# Mutating a nanobody against histidinol-phosphate aminotransferase 2

The target was histidinol-phosphate aminotransferase 2 from Pseudomonadota, represented by a sequence that may be a single domain of the enzyme. The site lay mainly on two helical stretches and their neighbouring loops, where leucines and alanines sat among charged side chains.

Target sequence: MQDTEYLEEGRRLNESGMLQLQEGFRELGLGWIPSKGNFICVDLGQVAAPVFQGLLREGVIVRPVANYGMPNHLRITIGLPAENSRFLEALAKVLARG

Starting nanobody: QVQLVESGGGLVQPGGSLRLSCAASGSIADIRVMGWYRQAPGKQRELVAHIFSGGLTVYADSVKGRFTISRDNAKNTVYLQMNSLKPEDTAVYYCNERTSPPGTPLFSKEGVKESWGQGTQVTVSS

Predicted starting complex, target first:
């Protein structure tokens, strides 16, 4: 019982978190690469390394993907709603500074 | 061609409250974000708060928990409710808006236009 409920709850959180992140990216004017997994790649429209460093200074850890030939993207793991909101707020703040 | 008019600044004691208003007019259909910056004498202008057209809000660390940004879409007006004011909040507060073509990053240097208000003074002093 609990394994099936665990998997189903995880799928619901992942789906809602994906939509939450996509809406935030749309508000910021950013693109993304769709995913069926527990992540999404945002297209920052600029070199990602400074944004990654700014997010790190805000206490938000994301994954750079420049070594995969994607220097303008970051890979974002989909989290709980509050975690996704914290990421989106930090991203918007870093982008506004720079 | 966006005009911004701030109001609500003034002199207030520490611990007090003020509510700033910023009314937008003109070519307002493409405004993607509105917000507040502040500048104290001899310092650089710094972000206070943003509110995006879809409701995302951003706050500077120094004001989070004390200030609340909100928007009345019918009036095209953004408000900054400032509670628990401190002397370090003393500054000229400027309203700001940004417009951009759809799909353009809002904080890129290309394709983004912004307007500023004239500023409203907030002074927190006993």
């Amino acid at each position: 019982m609990q394994d099936t409920e665990y998997l189903e709850e995880g799928r619901r959180l992942n789906e809602s978190g994906m939509l939450q992140l996509q809406e935030g990216f749309r508000e910021l004017g950013l693109g993304w690469i769709p995913s069926k997994g527990n992540f999404i790649c945002v297209d920052l429209g600029q070199v990602a390394a400074p944004v990654f460093q700014g997010l790190l200074r805000e206490g938000v850890i994301v994954r750079p993907v420049a070594n995969y030939g994607m220097p303008n993207h970051l890979r974002i793991t989909i989290g709980l709603p509050a975690e996704n909101s914290r990421f989106l707020e930090a991203l918007a703040k870093v982008l506004a500074r720079g | 061609q966006v005009q911004l008019v701030e109001s609500g600044g003034g002199l207030v004691q520490p611990g007090g409250s003020l509510r700033l208003s910023c009314a937008a007019s003109g070519s307002i259909a493409d405004i993607r974000v509105m917000g507040w910056y502040r500048q104290a004498p001899g310092k650089q202008r710094e972000l206070v708060a943003h509110i995006f057209s879809g409701g995302l809000t951003v706050y500077a660390d120094s004001v989070k928990g004390r200030f609340t940004i909100s928007r009345d879409n019918a009036k095209n007006t953004v408000y900054l409710q400032m509670n628990s004011l401190k002397p370090e909040d003393t500054a000229v507060y400027y309203c700001n808006e940004r417009t951009s073509p759809p799909g353009t990053p809002l904080f890129s240097k290309e394709g983004v236009k912004e307007s500023w208000g004239q500023g409203t003074q907030v002074t927190v002093s006993s």

All structures and outcomes here were computed, so they describe predicted interface quality and rest on no experiment. Residues are numbered sequentially along each chain, without an antibody numbering scheme.

In the starting model, the binder's CDR2 loop reached both helices. Its F52 lay against target L28 and A92, its V58 against target A92 and K93, and its L56 against target L88 and E89, with a backbone hydrogen bond to target E27. In CDR3, binder P105, L106 and F107 met target L30, L28 and the L95/A96 pair, respectively. Binder framework residues D61 and K64 formed salt bridges with target K93 and E89, although D61 also sat near the like charge of target E58.

Each mutant was made from, and compared with, the best design so far, called the reference.

## F107I

F107I, in CDR3, gave a large predicted loss and was dropped. The binder's phenylalanine had rested on target L95 and A96, whereas the isoleucine mutant could not be placed with confidence. Isoleucine is also hydrophobic, but it is shorter and branches near the backbone, so this patch may have needed the reach or flat face of a ring.

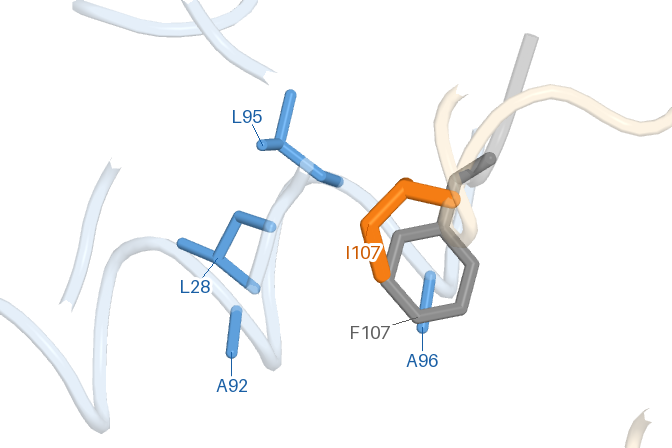
F107I is shown with the old side chain in gray, the new one in orange, and target L28, A92, L95 and A96 in blue. The close-ups each come from a single predicted structure, whose polar contacts are dashed; a bond that most other predictions lack is treated as absent in the text.

## L106Y+F107L

The double mutant L106Y+F107L ranked lower, leaving the starting design as the reference. Binder L106 had held target L28 through both side-chain packing and a hydrogen bond between backbones, while binder F107 covered target L95 and A96. No reliable binding geometry emerged for the mutant. Added bulk at 106, loss of the ring at 107, or both could have been responsible.

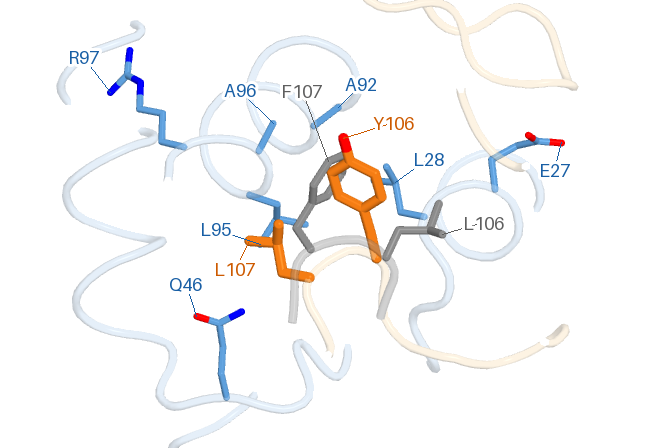
L106Y+F107L is shown among target residues including L28, A92, L95 and A96.

## G55V

G55V, in CDR2, was a predicted gain and became the reference. The binder's glycine had only grazed target E27, but with valine the backbone at this position formed a hydrogen bond to it. Valine allows far fewer backbone conformations than glycine and may have held the loop in a shape suited to that bond.

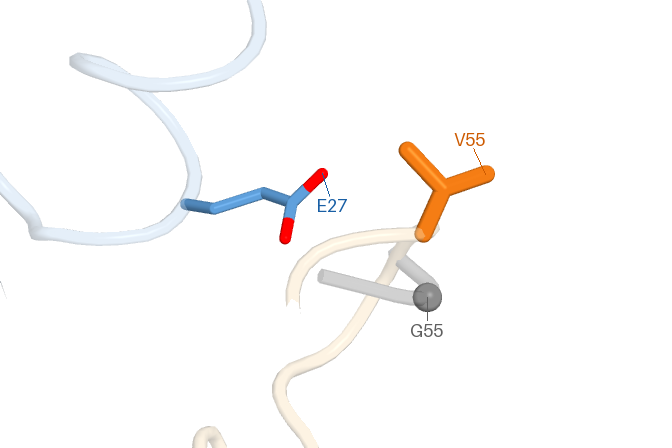
G55V is shown beside target E27.

## L56P+F107Y

Together, L56P+F107Y ranked higher, and both mutations were carried forward. Proline, which has no backbone NH, gave up binder position 56's hydrogen bond to target E27. It also left target L28, kept target L88 and E89, and added target S85. Nearby, binder S53 gained a backbone hydrogen bond to target E27, and binder V55 settled against target G24 and E27.

In CDR3, tyrosine covered target L95 and A96 as phenylalanine had. The contact changes thus pointed to a better-seated CDR2, though this mutant alone could not separate the two mutations.

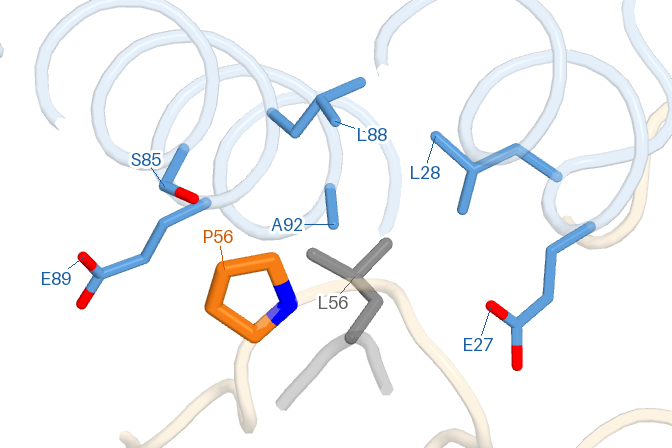
L56P is shown with target E27, L28, S85, L88, E89 and A92.

## L106P

L106P was expected to hurt badly and was not kept. The binder's leucine had packed against target L28 and shared a backbone hydrogen bond with it, while proline merely brushed target G31. The nanobody shifted, breaking the salt bridge from binder K64 to target E89 and bringing binder R32 against the like-charged target R26. Proline cannot donate a backbone hydrogen bond and lacks leucine's reach, so it probably removed an anchor for CDR3.

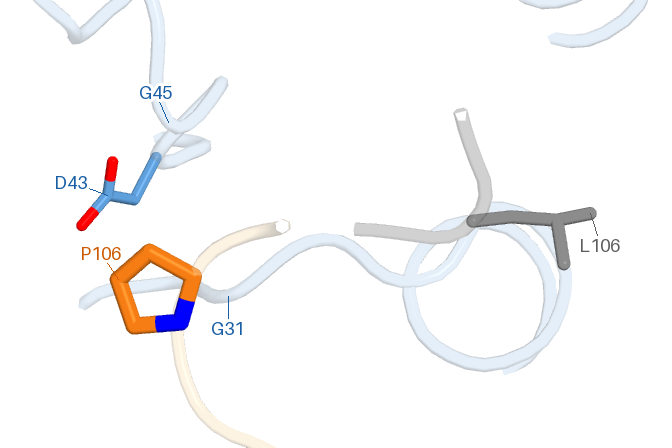
L106P is shown near target G31, D43 and G45, with the old binder laid onto the new pose.

## G54R

A predicted gain came with G54R, which joined the reference. Binder position 54 kept its backbone hydrogen bond to target E27, and the new side chain lay along target E23 and E27. A long, positive residue plausibly suited these two glutamates. The gain came despite the loss of a salt bridge that the previous reference had made between binder D61 and target R97.

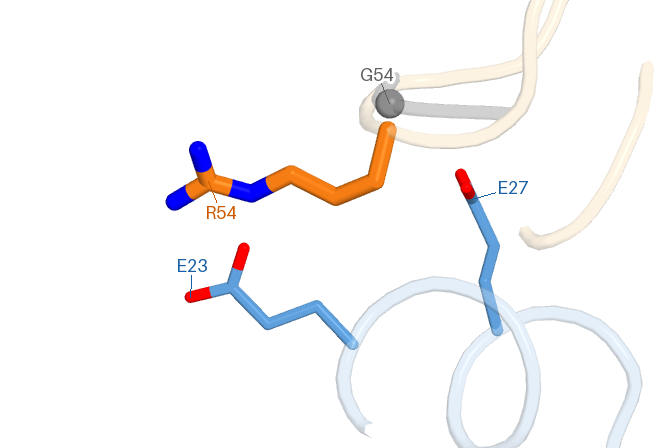
G54R is shown next to target E23 and E27.

## T104I

T104I left the ranking essentially unchanged, so threonine stayed. Either side chain at this CDR3 position made only glancing contact with target G29. The extra hydrophobic surface of isoleucine apparently had little to pack against.

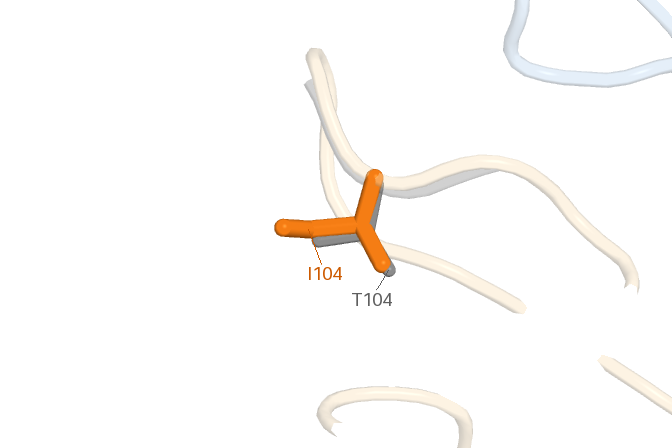
T104I is shown with no target residue close enough to draw.

## A29S

The CDR1 mutant A29S ranked about level with the reference and was set aside. Neither alanine nor serine touched the target consistently, which fitted a small change away from the interface having little effect.

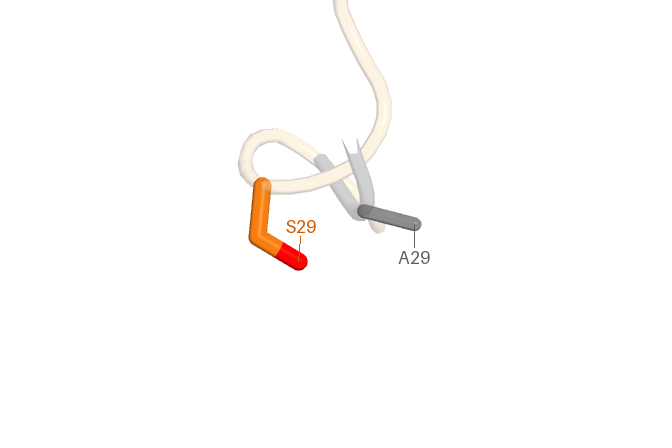
A29S is shown alone, since no target residue lay within drawing range.

## H50L

H50L was expected to help, and this mutant became the reference. Histidine and leucine at this CDR2 position both only skimmed target A96, so the contacts did not explain the gain. Better packing within the nanobody was one possibility.

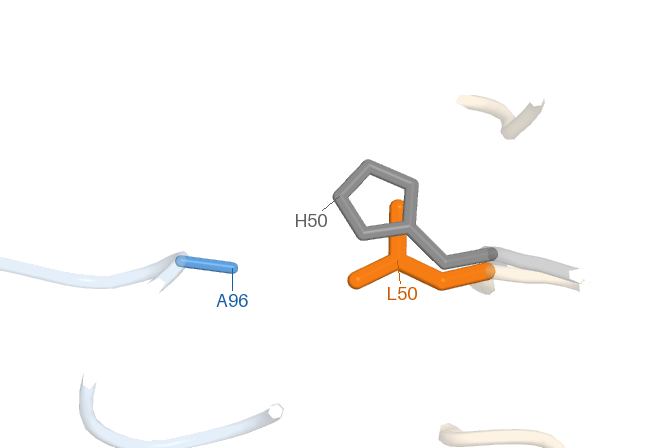
H50L is shown near target A96.

## R54K

R54K made no appreciable difference to the prediction, and arginine was retained. In the current reference, binder R54 formed a salt bridge with target E23. Lysine lost that bridge but preserved the packing and backbone hydrogen bond with target E27. The bridge therefore seemed dispensable, and the earlier advantage over glycine more likely came from having a long, positive side chain against that second glutamate.

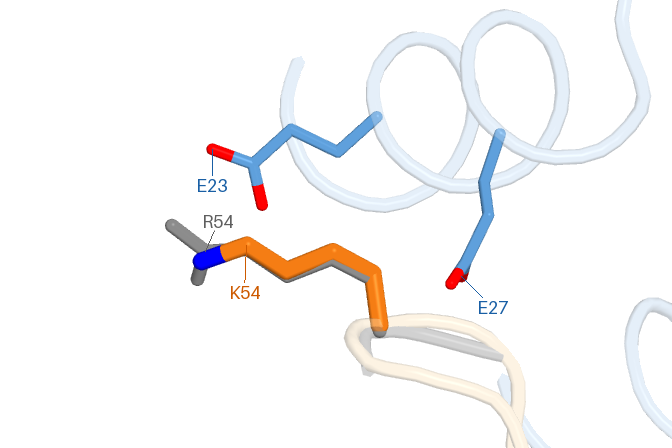
R54K is shown alongside target E23 and E27.

## V55G

The reversion V55G ranked far lower and was discarded. By this stage binder V55 packed against target G24, E27 and L28, in addition to its backbone hydrogen bond to E27. Glycine held no lasting contact, and its neighbours suffered too: binder S53 lost its hydrogen bond to target E27, and binder P56 came away from target S85 and L88. Valine appeared to support the seating of this whole stretch of CDR2.

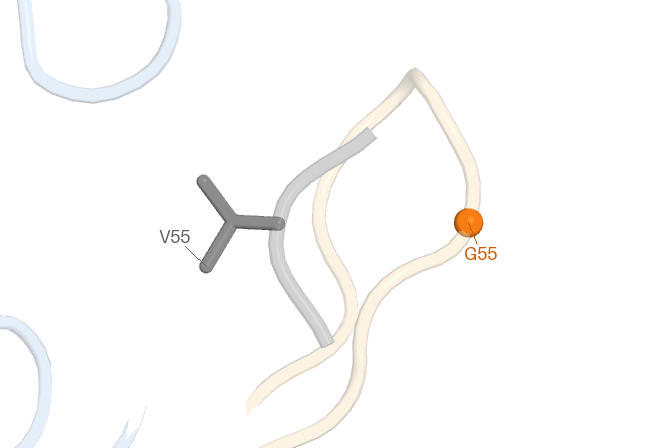
V55G is shown with the old binder laid onto the new pose and no target residue near enough to draw.

## R32I

With R32I the predicted outcome was neutral, and the reference stood. Binder R32, in CDR1, had leaned on target E27 and hydrogen-bonded to its backbone. Isoleucine kept only the packing, which suggested that the bond added little, as is common when water can satisfy the same polar groups.

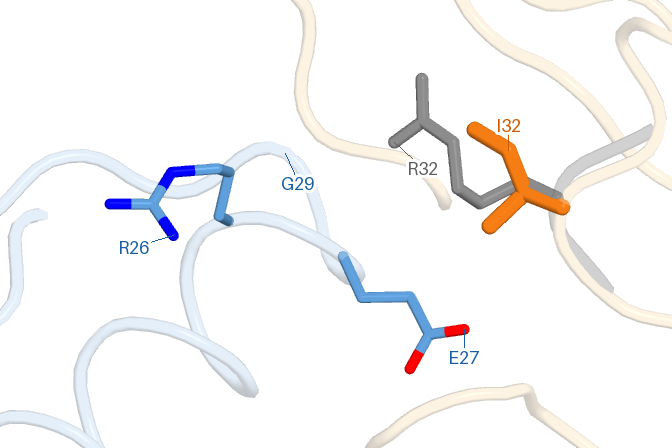
R32I is shown with target R26, E27 and G29.

## S53N

S53N ranked about the same and was not adopted. Serine and asparagine both allowed the binder's backbone hydrogen bond to target E27. Because that contact used the main chain, exchanging one small polar side chain for another probably mattered little.

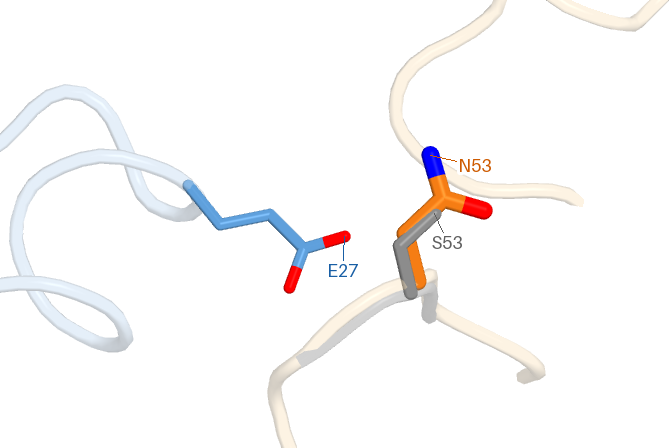
S53N is shown beside target E27.

## V55R

A large predicted loss followed from V55R, so valine remained. Arginine touched target E27 and L88, but gave up valine's backbone hydrogen bond and its contacts with target G24 and L28. Binder P56 also parted from target S85, L88 and E89. New contacts from binder L47 and L50 around target A96 did not compensate.

Arginine was probably too long and polar for the space valine filled. Taken with the glycine result, this suggested a need for a compact hydrophobic side chain, even though arginine had been favored just one position away.

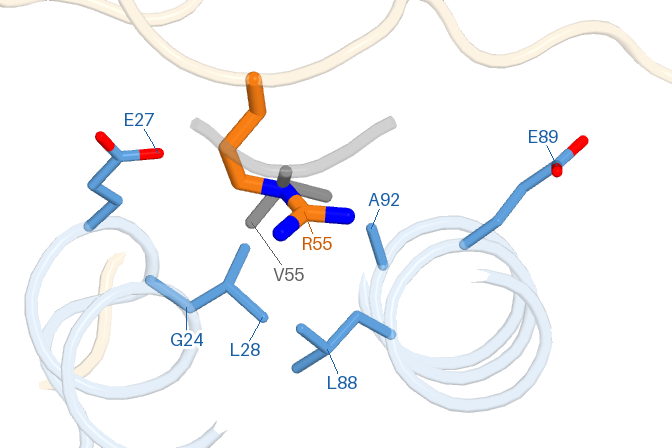
V55R is shown among target G24, E27, L28, L88, E89 and A92.

## P56L

Restoring leucine through P56L was expected to hurt, and proline was kept. Leucine recovered its backbone hydrogen bond to target E27 and lay against target E27, L28 and L88, but lacked proline's contacts with target S85 and E89. Binder S53 lost its hydrogen bond to target E27, and binder V55 no longer packed against target G24 and E27.

This largely reversed the changes seen with L56P+F107Y. Since binder Y107 stayed in place, the comparison isolated a predicted benefit of proline, which likely shaped the loop so that its neighbours fitted better.

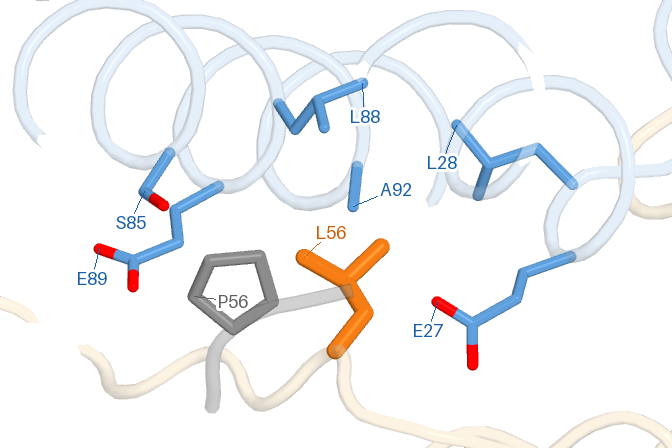
P56L is shown with target E27, L28, S85, L88, E89 and A92.

## F52P+P56R

F52P+P56R ranked far below the reference and went no further. Binder F52 had spanned the two helices by touching target E27, L28 and A92, while binder P56 sat on target S85, L88 and E89. The mutant's placement was too uncertain for new contacts to be read. Removing an aromatic ring, moving a backbone restraint and adding a bulky charge could each have disrupted CDR2, so neither mutation could be singled out.

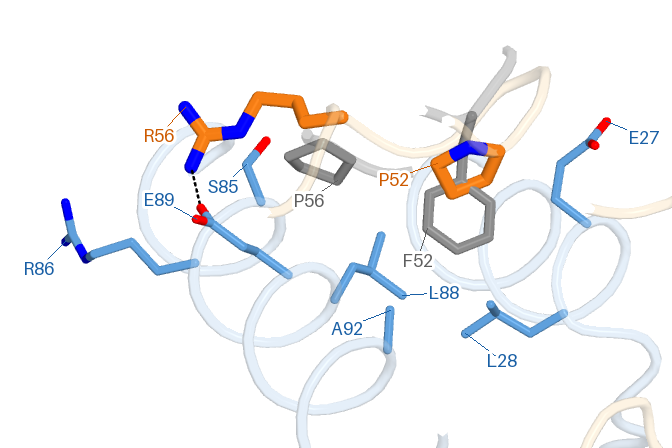
F52P+P56R is shown with target residues including E27, L28, S85, L88, E89 and A92.

## L50G+Y107L

L50G+Y107L produced a large predicted loss, and neither mutation was kept. Glycine gave up binder position 50's faint contact with target A96. Leucine at binder position 107 still touched target L95 but traded target A96 for L28. Elsewhere, binder L106 stopped packing against target L28, binder V55 replaced P56 against target L88, and binder R32 lost its hydrogen bond to target E27. The result fitted a preference for a ring at 107, although glycine at 50 may also have loosened the nanobody.

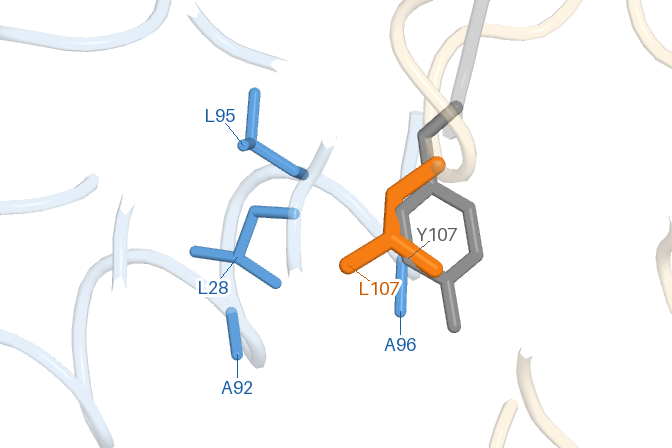
Y107L is shown with target L28, A92, L95 and A96.

## The final design

The best design was H50L+G54R+G55V+L56P+F107Y. It ranked far higher than the starting nanobody, and its interface was predicted with confidence.

Final sequence: QVQLVESGGGLVQPGGSLRLSCAASGSIADIRVMGWYRQAPGKQRELVALIFSRVPTVYADSVKGRFTISRDNAKNTVYLQMNSLKPEDTAVYYCNERTSPPGTPLYSKEGVKESWGQGTQVTVSS

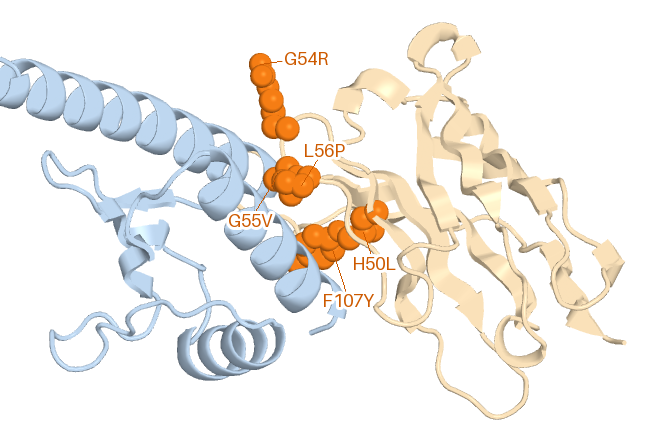
The whole final complex is shown with the target in pale blue, the binder in pale orange, and side chains that differ from the start as orange spheres.

## What this target wanted from a binder

The predictions favored a well-shaped CDR2 spanning both helices, with the backbone of binder residues 53 to 55 hydrogen-bonded to target E27. Binder position 55 did best with compact, hydrophobic valine against target G24, E27 and L28, and position 56 with proline against target S85, L88 and E89. Either arginine or lysine suited binder position 54, and leucine was preferred to histidine at 50 for reasons that remained unclear. Binder F52 bridged the helices, though it was never varied alone.

In CDR3, the models favored keeping binder L106 on target L28, with its backbone hydrogen bond intact, and an aromatic ring at binder position 107 over target L95 and A96. Tyrosine was never separately shown to beat phenylalanine there. The framework salt bridges to target E89 and K93 were present in the final design but were not probed, and the single substitutions at binder positions 29, 32, 53 and 104 made little difference.

The binder changes to avoid, according to the predictions, were glycine or arginine at 55, a return to leucine at 56, proline at 106, and an aliphatic side chain in place of the ring at 107.